A nanobody against a Parabacteroides distasonis immunity protein

The target, an Immunity protein 43 domain-containing protein: MNGGIVDLDFIDDERNKEFWSWYLTDCIKTACSDDRLPYPASTSKVTPSAKYIPYRTQLNLWKDDEKCCAYVNSIKEILAKMVAYAQWSKCDFYCYTVENTSYTKIYYYRGNEPVQFRLGINVTIHLSGKIEKLKDLMYSLCPQEGAFYLCKITIDKGNNMDIRFGYDTRYEELKKVFRDSDFSEDFSKYPRAEKFIPDWLADILKRKRISF

The starting nanobody: QVQLQESGGGLVQAGGSLRLSCAASGRTFGIFEMGWFRKAPGKEREFVAAIRLSDGVVYYADSVKGRFAFSRDNAKNTVYLQMNSLKPEDTAVYYCVAQQSVYDANGDELRALYWGQGTQVTVSS

The two are predicted to dock like this:
């Protein structure tokens, strides 16, 4: 009863549905009416640096897990509403979640050029919160495989969704965003078997004297 | 690298008032939105209110609209939540949250989320 379904029931509660619609509409309207975007978006390269990517059973198992699918569908509904309201051709949503630190970015498309926008704090927290729950659930399916650091979701105007998970996200461009302690604390909560520990993470754990 | 410090929580009788404060410190440049969430035992985190710092627009949850007032001190990176006509169901730990624009090495904007440690609000009947 108090398991993962409660979060979805609360979010779908009639008292919250009208608030969500109003808040999401206002955030989109504000972003669309701002003639000066806060920063011109550039396409970032999201390329894993690992030489070997071990097979992860959880990447298949989550698709058959009712709770995981419920969170993914809930995220899809939020993003699809944004695409429909703003008349975008698609959006790309990134959530980096490493222990107590979450970073997001989102791009929208009206042509071929991606443009970043700022999502309101309530919508951001809802999306990242659902992704954190998804992270916990996917980890619990196969704890030896570790938990993802990155979830990337693309939703187009036709409601086609692509979702991808990154477990090796120590990219050169993110060095000044994440600290070594973020990863060591994440490992304490979501330990991995040695075959799933990339060299850069092993180096961090050794420097911090954490056994693995 | 933003620290959020809540204060102003406590015990109050139903119908009473409290004023919560949240001060942001550290690398506060780029904070563009701040808000309050609350967590009661056995319940999920609940949105209370948020303020968009660029224009001061405030959003309230329906459960607190008309009773709570969210404001800010522009000079101090501090926000306040005035809580009036408090009810026992308002009992919770209240968390300050902030959303900040940060940039990676390629110049791409990321939105960081920061949470305070929380302040307890208890409303007795």
């Amino acid at each position: 009863m108090n398991g993962g379904i409660v979060d979805l029931d609360f979010i779908d509660d009639e008292r919250n549905k009208e608030f969500w619609s109003w808040y999401l509409t206002d955030c989109i309207k504000t972003a669309c009416s701002d003639d000066r975007l806060p920063y011109p978006a550039s396409t970032s390269k999201v390329t894993p640096s690992a030489k070997y990517i071990p097979y992860r059973t959880q990447l298949n198992l989550w698709k058959d897990d009712e709770k995981c699918c419920a969170y993914v569908n809930s995220i899809k509904e939020i993003l699809a509403k944004m695409v429909a309201y703003a008349q975008w051709s698609k959006c790309d949503f990134y959530c980096y979640t490493v222990e107590n630190t979450s970073y997001t970015k989102i791009y929208y498309y009206r042509g071929n050029e991606p443009v970043q926008f700022r999502l309101g704090i309530n919508v951001t927290i809802h999306l990242s919160g659902k992704i954190e729950k998804l992270k916990d659930l996917m980890y619990s399916l196969c704890p030896q495989e570790g938990a993802f650091y990155l979830c990337k979701i693309t939703i187009d105007k036709g409601n086609n969704m692509d979702i991808r998970f990154g477990y090796d996200t120590r990219y050169e461009e993110l060095k000044k965003v994440f600290r070594d302690s973020d990863f060591s604390e994440d490992f304490s909560k979501y330990p991995r078997a040695e075959k799933f520990i990339p060299d850069w993470l092993a180096d961090i754990l050794k420097r911090k004297r954490i056994s693995f | 690298q933003v620290q959020l410090q809540e204060s102003g929580g406590g015990l109050v009788q139903a119908g009473g008032s409290l004023r919560l404060s949240c001060a942001a410190s550290g690398r506060t440049f780029g904070i563009f939105e701040m808000g309050w969430f609350r967590k009661a035992p056995g319940k999920e985190r609940e949105f209370v209110a948020a303020i968009r710092l660029s224009d001061g627009v405030v959003y309230y949850a329906d459960s607190v609209k008309g009773r709570f007032a969210f404001s800010r001190d522009n000079a101090k990176n501090t926000v306040y939540l005035q809580m009036n006509s408090l009810k026992p169901e308002d009992t919770a730990v209240y968390y300050c949250v902030a959303q900040q624009s940060v940039y990676d090495a390629n110049g791409d904007e990321l939105r960081a989320l920061y949470w305070g440690q929380g302040t307890q609000v208890t409303v007795s009947s």

The site combined a helical patch around target Ile121 and Ile125, a strand from Ser102 to Lys105, and the loop carrying Arg118, with Trp22, Asp26, Glu173 and Val177 on the flanks. All structures and outcomes here were computed, not measured. Numbering is sequential along each chain, not by an antibody scheme. Replaced residues are the binder's, and the partners they touch are the target's. Each step was compared with the working design, the best so far, and only improvements were carried forward.

The first step was L113F in CDR3, where leucine lay against Thr124 and Ile125 and paired backbones with Ser102. The binder was expected to bind just as tightly. Phenylalanine reached Ser128 but lost the backbone bond, perhaps an even trade.

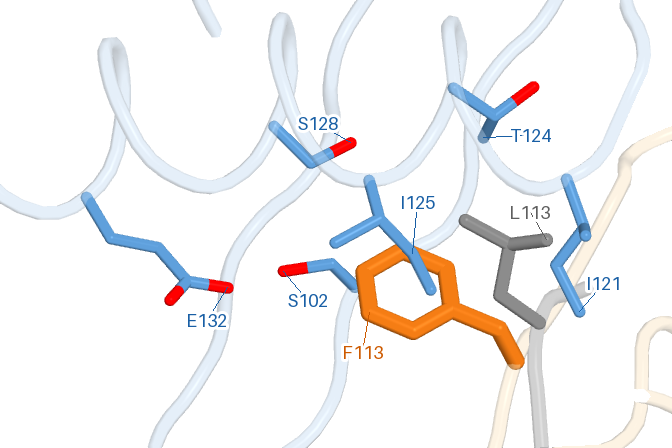
L113F near target Ser102, Thr124 and Ile125, with the old side chain gray, the new one orange and target residues blue. The close-ups each come from a single predicted structure, whose polar contacts are dashed; the text goes by what most predictions agree on, which may be fewer bonds.

R52F replaced a CDR2 arginine that formed a salt bridge with Asp26 and a hydrogen bond with Thr30. The modelled binder appeared to bind less tightly. Phenylalanine made no steady contact, and an aromatic ring probably suited these polar partners poorly.

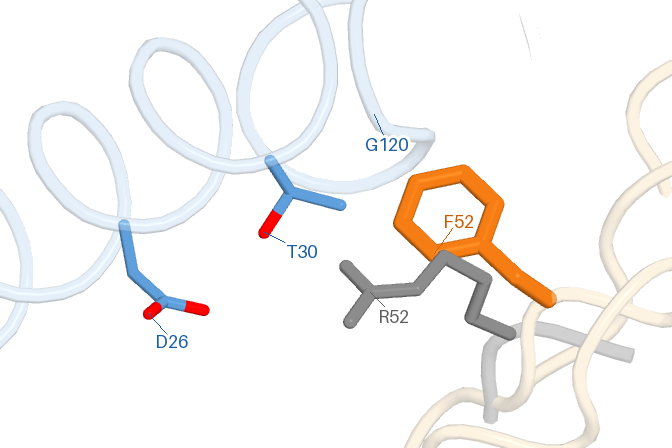
R52F near target Asp26 and Thr30.

D108L removed CDR3 hydrogen bonds to Ser42 and Ser44 and a salt bridge to Lys105. According to the model, binding was unaffected. Leucine rested on target Tyr107 in a shifted pose, where new contacts with Val177 may have compensated.

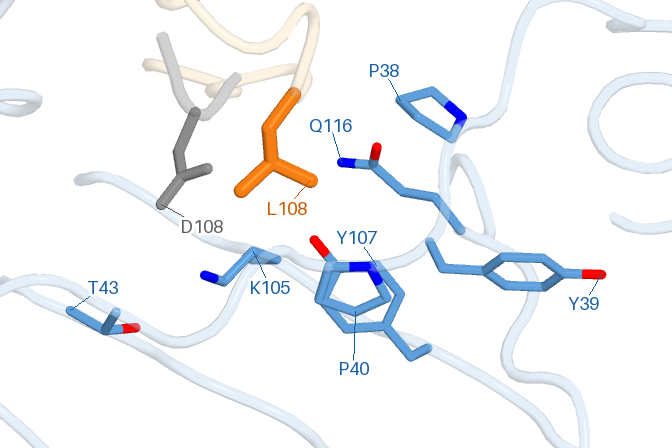
D108L near target Lys105 and Tyr107.

Next came F32W, G107A and A112P. Phe32 in CDR1 had touched Arg118, Gly107 nothing steadily, and Ala112 target Tyr103. Were these adopted, the prediction ran, the target would be held equally tightly. Tryptophan added Leu119, but the other two only grazed the target, and the pose shifted.

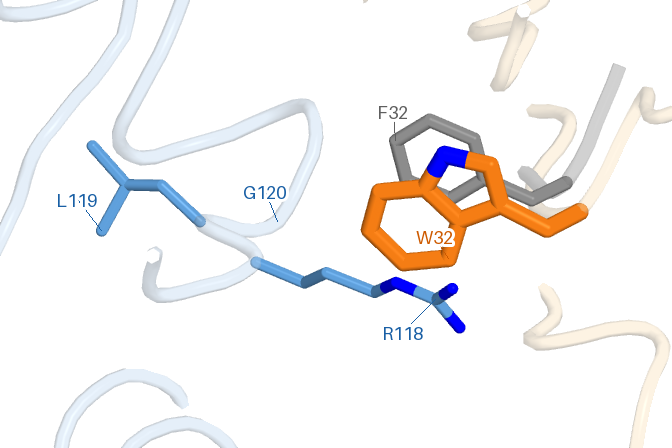
F32W near target Arg118 and Leu119.

R111Q changed a CDR3 arginine that bonded to the backbones of Thr104 and Phe117 and lay against Arg118. Bearing this replacement, the binder was predicted to bind more strongly, and it became the working design. Glutamine kept the Thr104 pairing and Arg118 packing and bonded to the Leu119 backbone. Separating two positive charges probably helped.

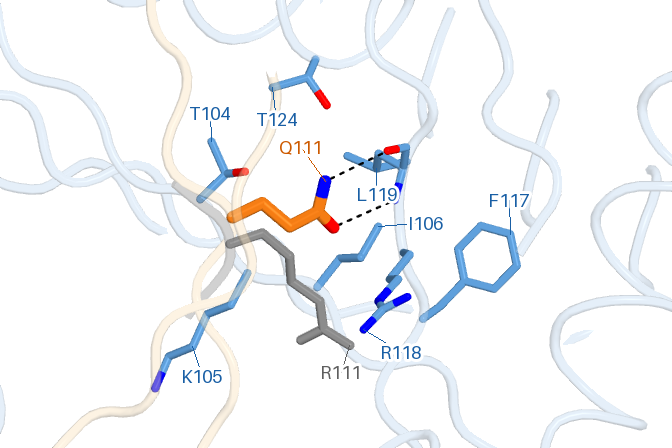
R111Q near target Thr104, Arg118 and Leu119.

D104I, E109W and Y114M followed in CDR3. Asp104 had salt-bridged to Lys105 and Glu109 to Arg118, while Tyr114 had no steady partner. The binder ended up binding about as well in the model. Trp109 covered Leu37, Gln116 and Phe117, possibly offsetting the lost bridges.

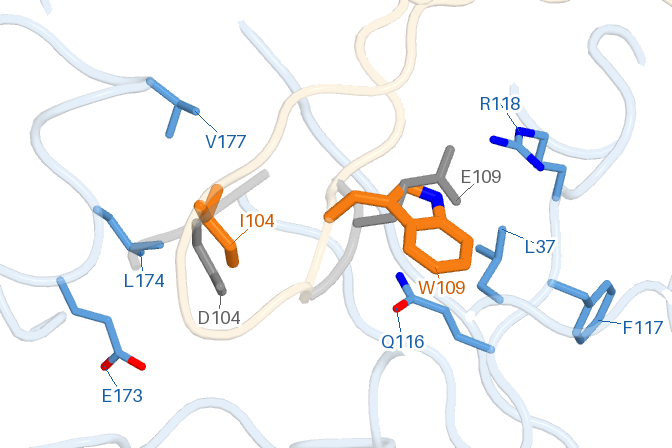
E109W and D104I near target Leu37, Arg118 and Glu173.

In G56D, A105E and L113H, the glycine had been free of the target, the alanine against Glu173, and the leucine against Ile121 and Ile125. Binding was expected to be just as tight. Glu105 extended to Lys175 and Lys176, while His113 kept Ile125, with no evident net benefit.

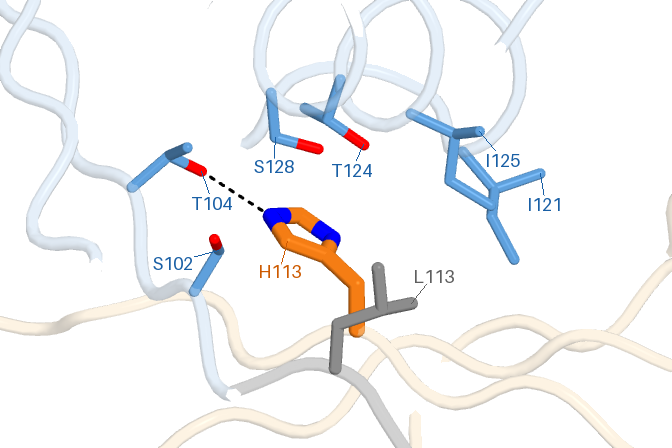
L113H near target Thr104, Thr124 and Ile125.

V58T, A112V and L113V involved a CDR2 valine without steady contacts, the alanine on target Tyr103, and that same leucine. The modelled binder appeared to bind more tightly, and all three were kept. The pose shifted, Val112 met Val177, and Val113 paired backbones with Ser102 while still touching Ile125. Valine favors extended backbones, which may suit this strand, though no replacement was isolated.

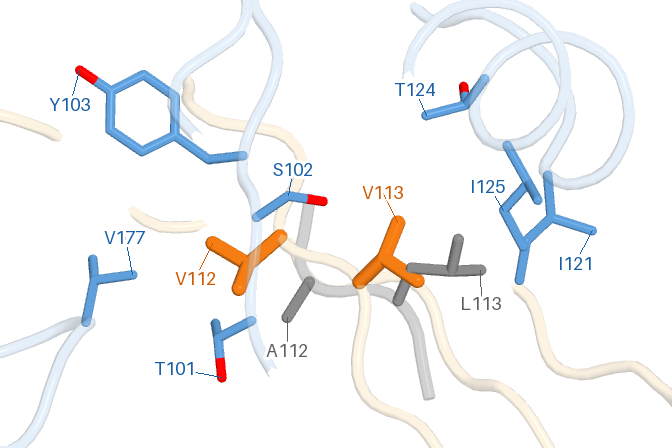
L113V and A112V near target Ser102, Ile125 and Val177.

G30Q, Y103L and D104S came next. Gly30 had no steady partner, binder Tyr103 lay on Tyr39, and Asp104 now only brushed Lys105. According to the model, these left binding unaffected. Leu103 and Ser104 merely grazed Lys176 in a shifted pose, suggesting that the old side chains contributed little.

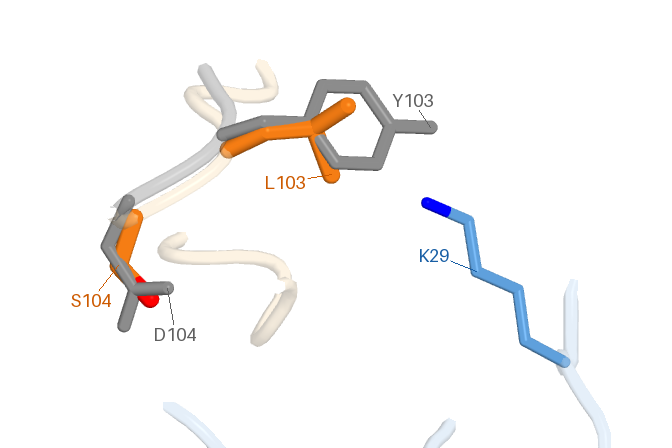
Y103L and D104S near target Lys29, with the old binder laid onto the new pose.

Y103F, D104N and V113I revisited those two loop positions, along with the valine on Ser102 and Ile125. With these adopted, the target would be held equally tightly, by prediction. Isoleucine, also beta-branched, preserved the backbone pairing and added Thr124, while Phe103 left Tyr39.

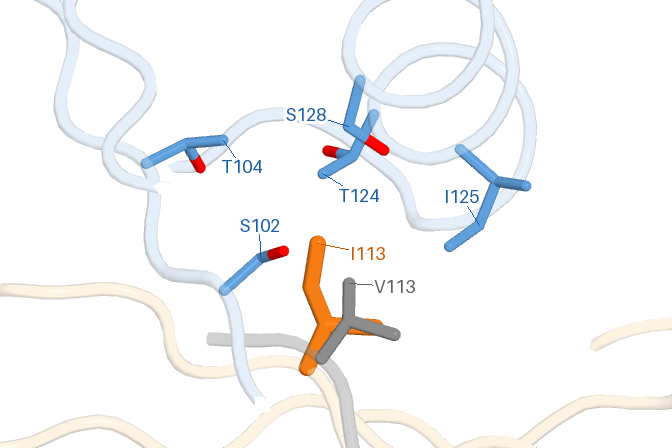
V113I near target Ser102, Thr124 and Ile125.

E33M, V97I and A98I all bordered Ile121: Glu33 in CDR1 bonded to its backbone, Val97 packed against it and Ile125, and Ala98 brushed it. The binder bearing them had unchanged computed strength. Ile97 kept both partners, methionine lost the hydrogen bond, and new contacts from binder Tyr114 may have compensated.

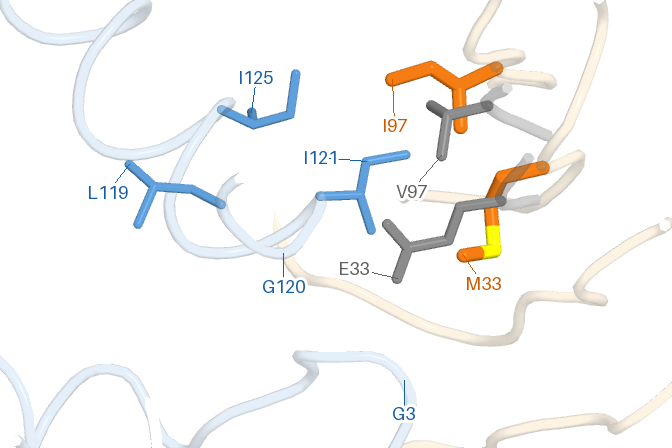
E33M and V97I near target Ile121 and Ile125.

Y59H, V97F and L110Y changed residues resting, respectively, on Ile5, on Ile121 and Ile125, and on target Tyr103 and Lys105. The binder ended up binding far worse in the model. The pose shifted, His59 moved to Trp22, Phe97 lost Ile125, and Tyr110 added Ser44 and Leu174. The larger rings at 97 and 110 may have crowded the interface, but the blame could not be apportioned.

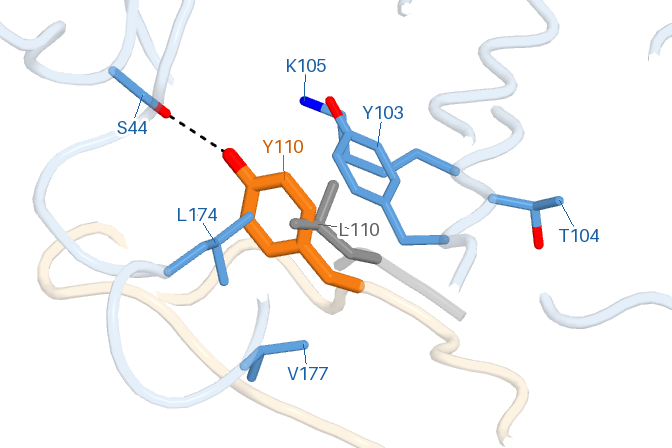
L110Y near target Ser44, Tyr103, Lys105 and Leu174.

For S54H, N106Y and E109Q, the serine had been free, the asparagine had skimmed the Ser42 loop, and the glutamate had bridged to Arg118. The binder was expected to bind just as tightly. Tyr106 found Glu173, and Gln109 kept the backbone bond to Gln116, so the bridge again seemed dispensable.

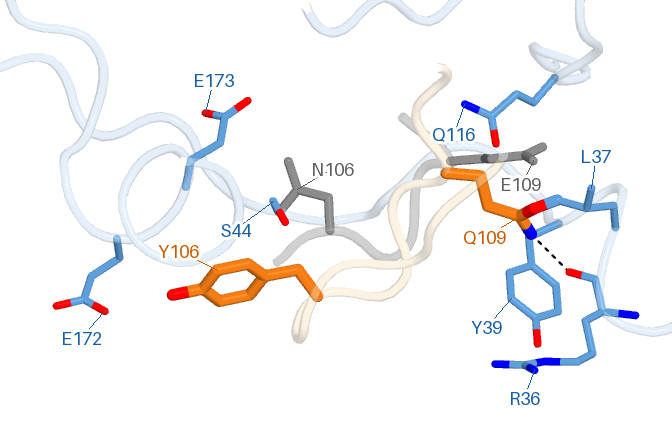
E109Q and N106Y near target Leu37, Gln116 and Glu173.

T58V, Y59L and D104T replaced a threonine without steady contacts, the CDR2 tyrosine on Ile5, and the aspartate brushing Lys105. Modelled binding appeared just as tight. Leu59 settled on Phe19 and Trp22, a plausible hydrophobic match, though contacts with Val177 and Phe117 lapsed elsewhere.

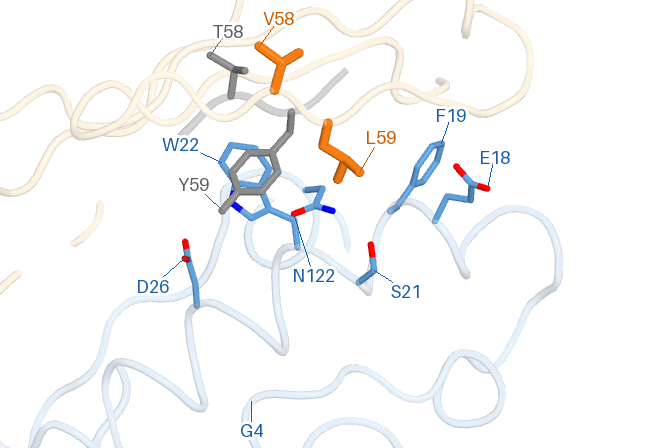
Y59L and T58V near target Phe19 and Trp22.

R52Q returned to the CDR2 arginine, which by now only brushed Thr30. According to the model, binding was unaffected. Glutamine made no steady contact and the pose shifted. Unlike in the phenylalanine step, there had been no salt bridge to lose, and a flexible polar group may also have been easier to accommodate.

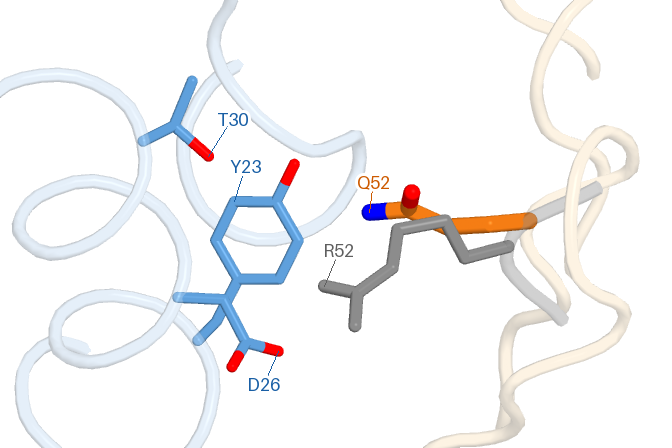
R52Q near target Asp26 and Thr30.

Y59L was then combined with Q99L and G107L. Tyr59 had lain on Ile5, Gln99 had touched Ile121 and bonded to Thr124 and the Leu119 backbone, and Gly107 had skimmed Tyr39. With these adopted, the target was predicted to be held more tightly, so they entered the working design. Leu59 packed on Trp22, Leu99 on Ile121, and Leu107 on Glu173, its backbone bonding to Lys105. Binder Glu44 gained a salt bridge to Lys133. Added packing plausibly outweighed the lost polar bonds, though no single leucine could be credited.

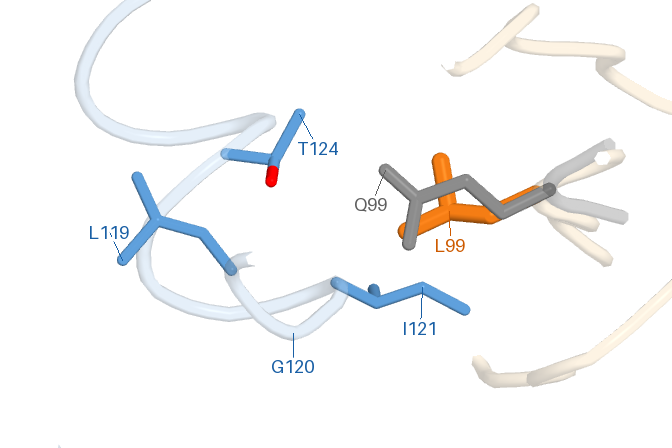
Q99L near target Leu119, Ile121 and Thr124.

F32Y added a hydroxyl to the ring lying on Arg118. Bearing it, the binder had unchanged predicted strength. Tyrosine packed on the same residue, and the hydroxyl apparently found no partner.

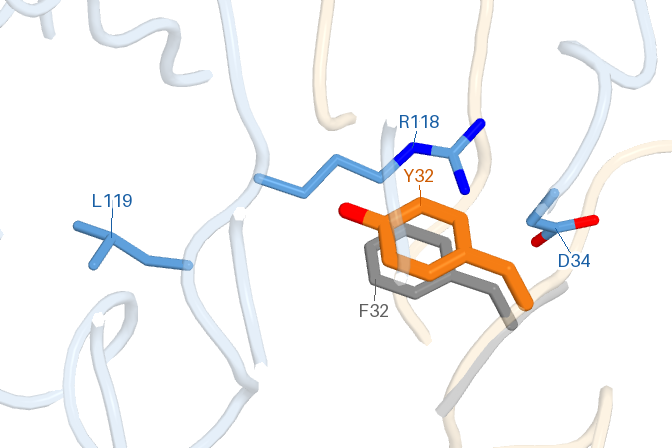
F32Y near target Arg118 and Leu119.

L59Y, L107G and V112A restored starting residues in place of those touching Trp22, Glu173 and Val177. The binder ended up binding worse in the model. Tyr59 still reached Trp22, but Gly107 made no steady contact, Ala112 traded Val177 for target Tyr103, and the bridge to Lys133 disappeared. Leu99 had stayed, so at least one of the reverted residues evidently mattered.

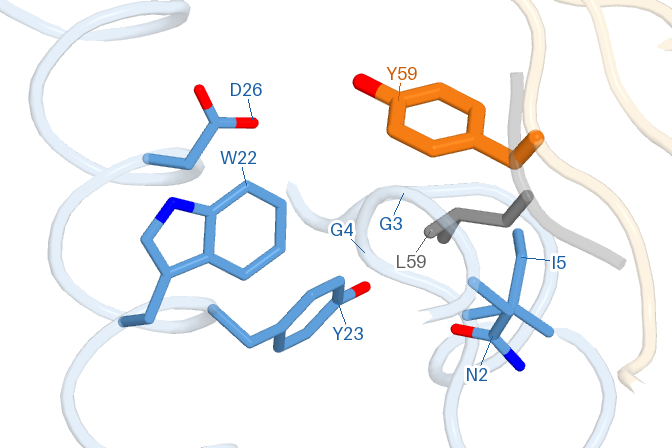
L59Y near target Ile5 and Trp22.

The best design carried V58T, Y59L, Q99L, G107L, R111Q, A112V and L113V. It was predicted to bind far better than the starting nanobody, with a confidently modelled interface.

Its sequence: QVQLQESGGGLVQAGGSLRLSCAASGRTFGIFEMGWFRKAPGKEREFVAAIRLSDGVTLYADSVKGRFAFSRDNAKNTVYLQMNSLKPEDTAVYYCVALQSVYDANLDELQVVYWGQGTQVTVSS

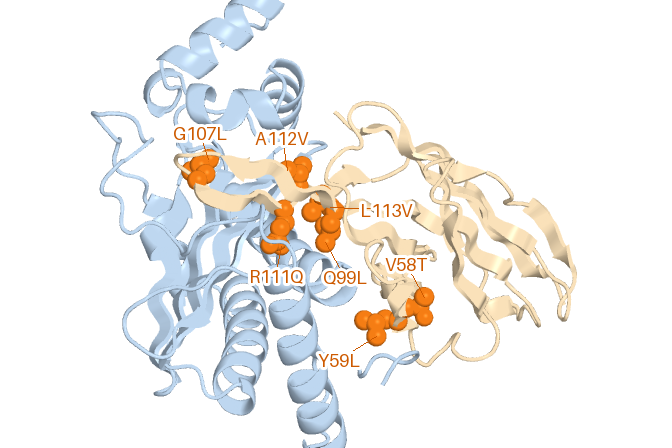
The final complex, with the target pale blue, the binder pale orange and side chains differing from the start as orange spheres.

The predictions favored hydrophobic cover for target Ile121 and Ile125, supplied by binder Val97, Leu99 and Val113 with framework Phe37, Phe47 and Trp115. They favored a CDR3 whose backbone paired with target Thr104 and Ser102 through positions 111 and 113, and neutral glutamine at 111 beside target Arg118, the only gain traced to a single replacement. As a group, aliphatic side chains at binder 59, 107 and 112 suited target Trp22, Glu173 and Val177, while binder 32 accepted each aromatic ring tried against Arg118.

The models argued against a positive charge at 111, phenylalanine at 52 facing target Asp26, and the combination of His59 with aromatic rings at 97 and 110. Binder positions 104, 108 and 109 tolerated losing their charges, so the predictions favored preserving the hydrophobic patch and strand pairing over those salt bridges.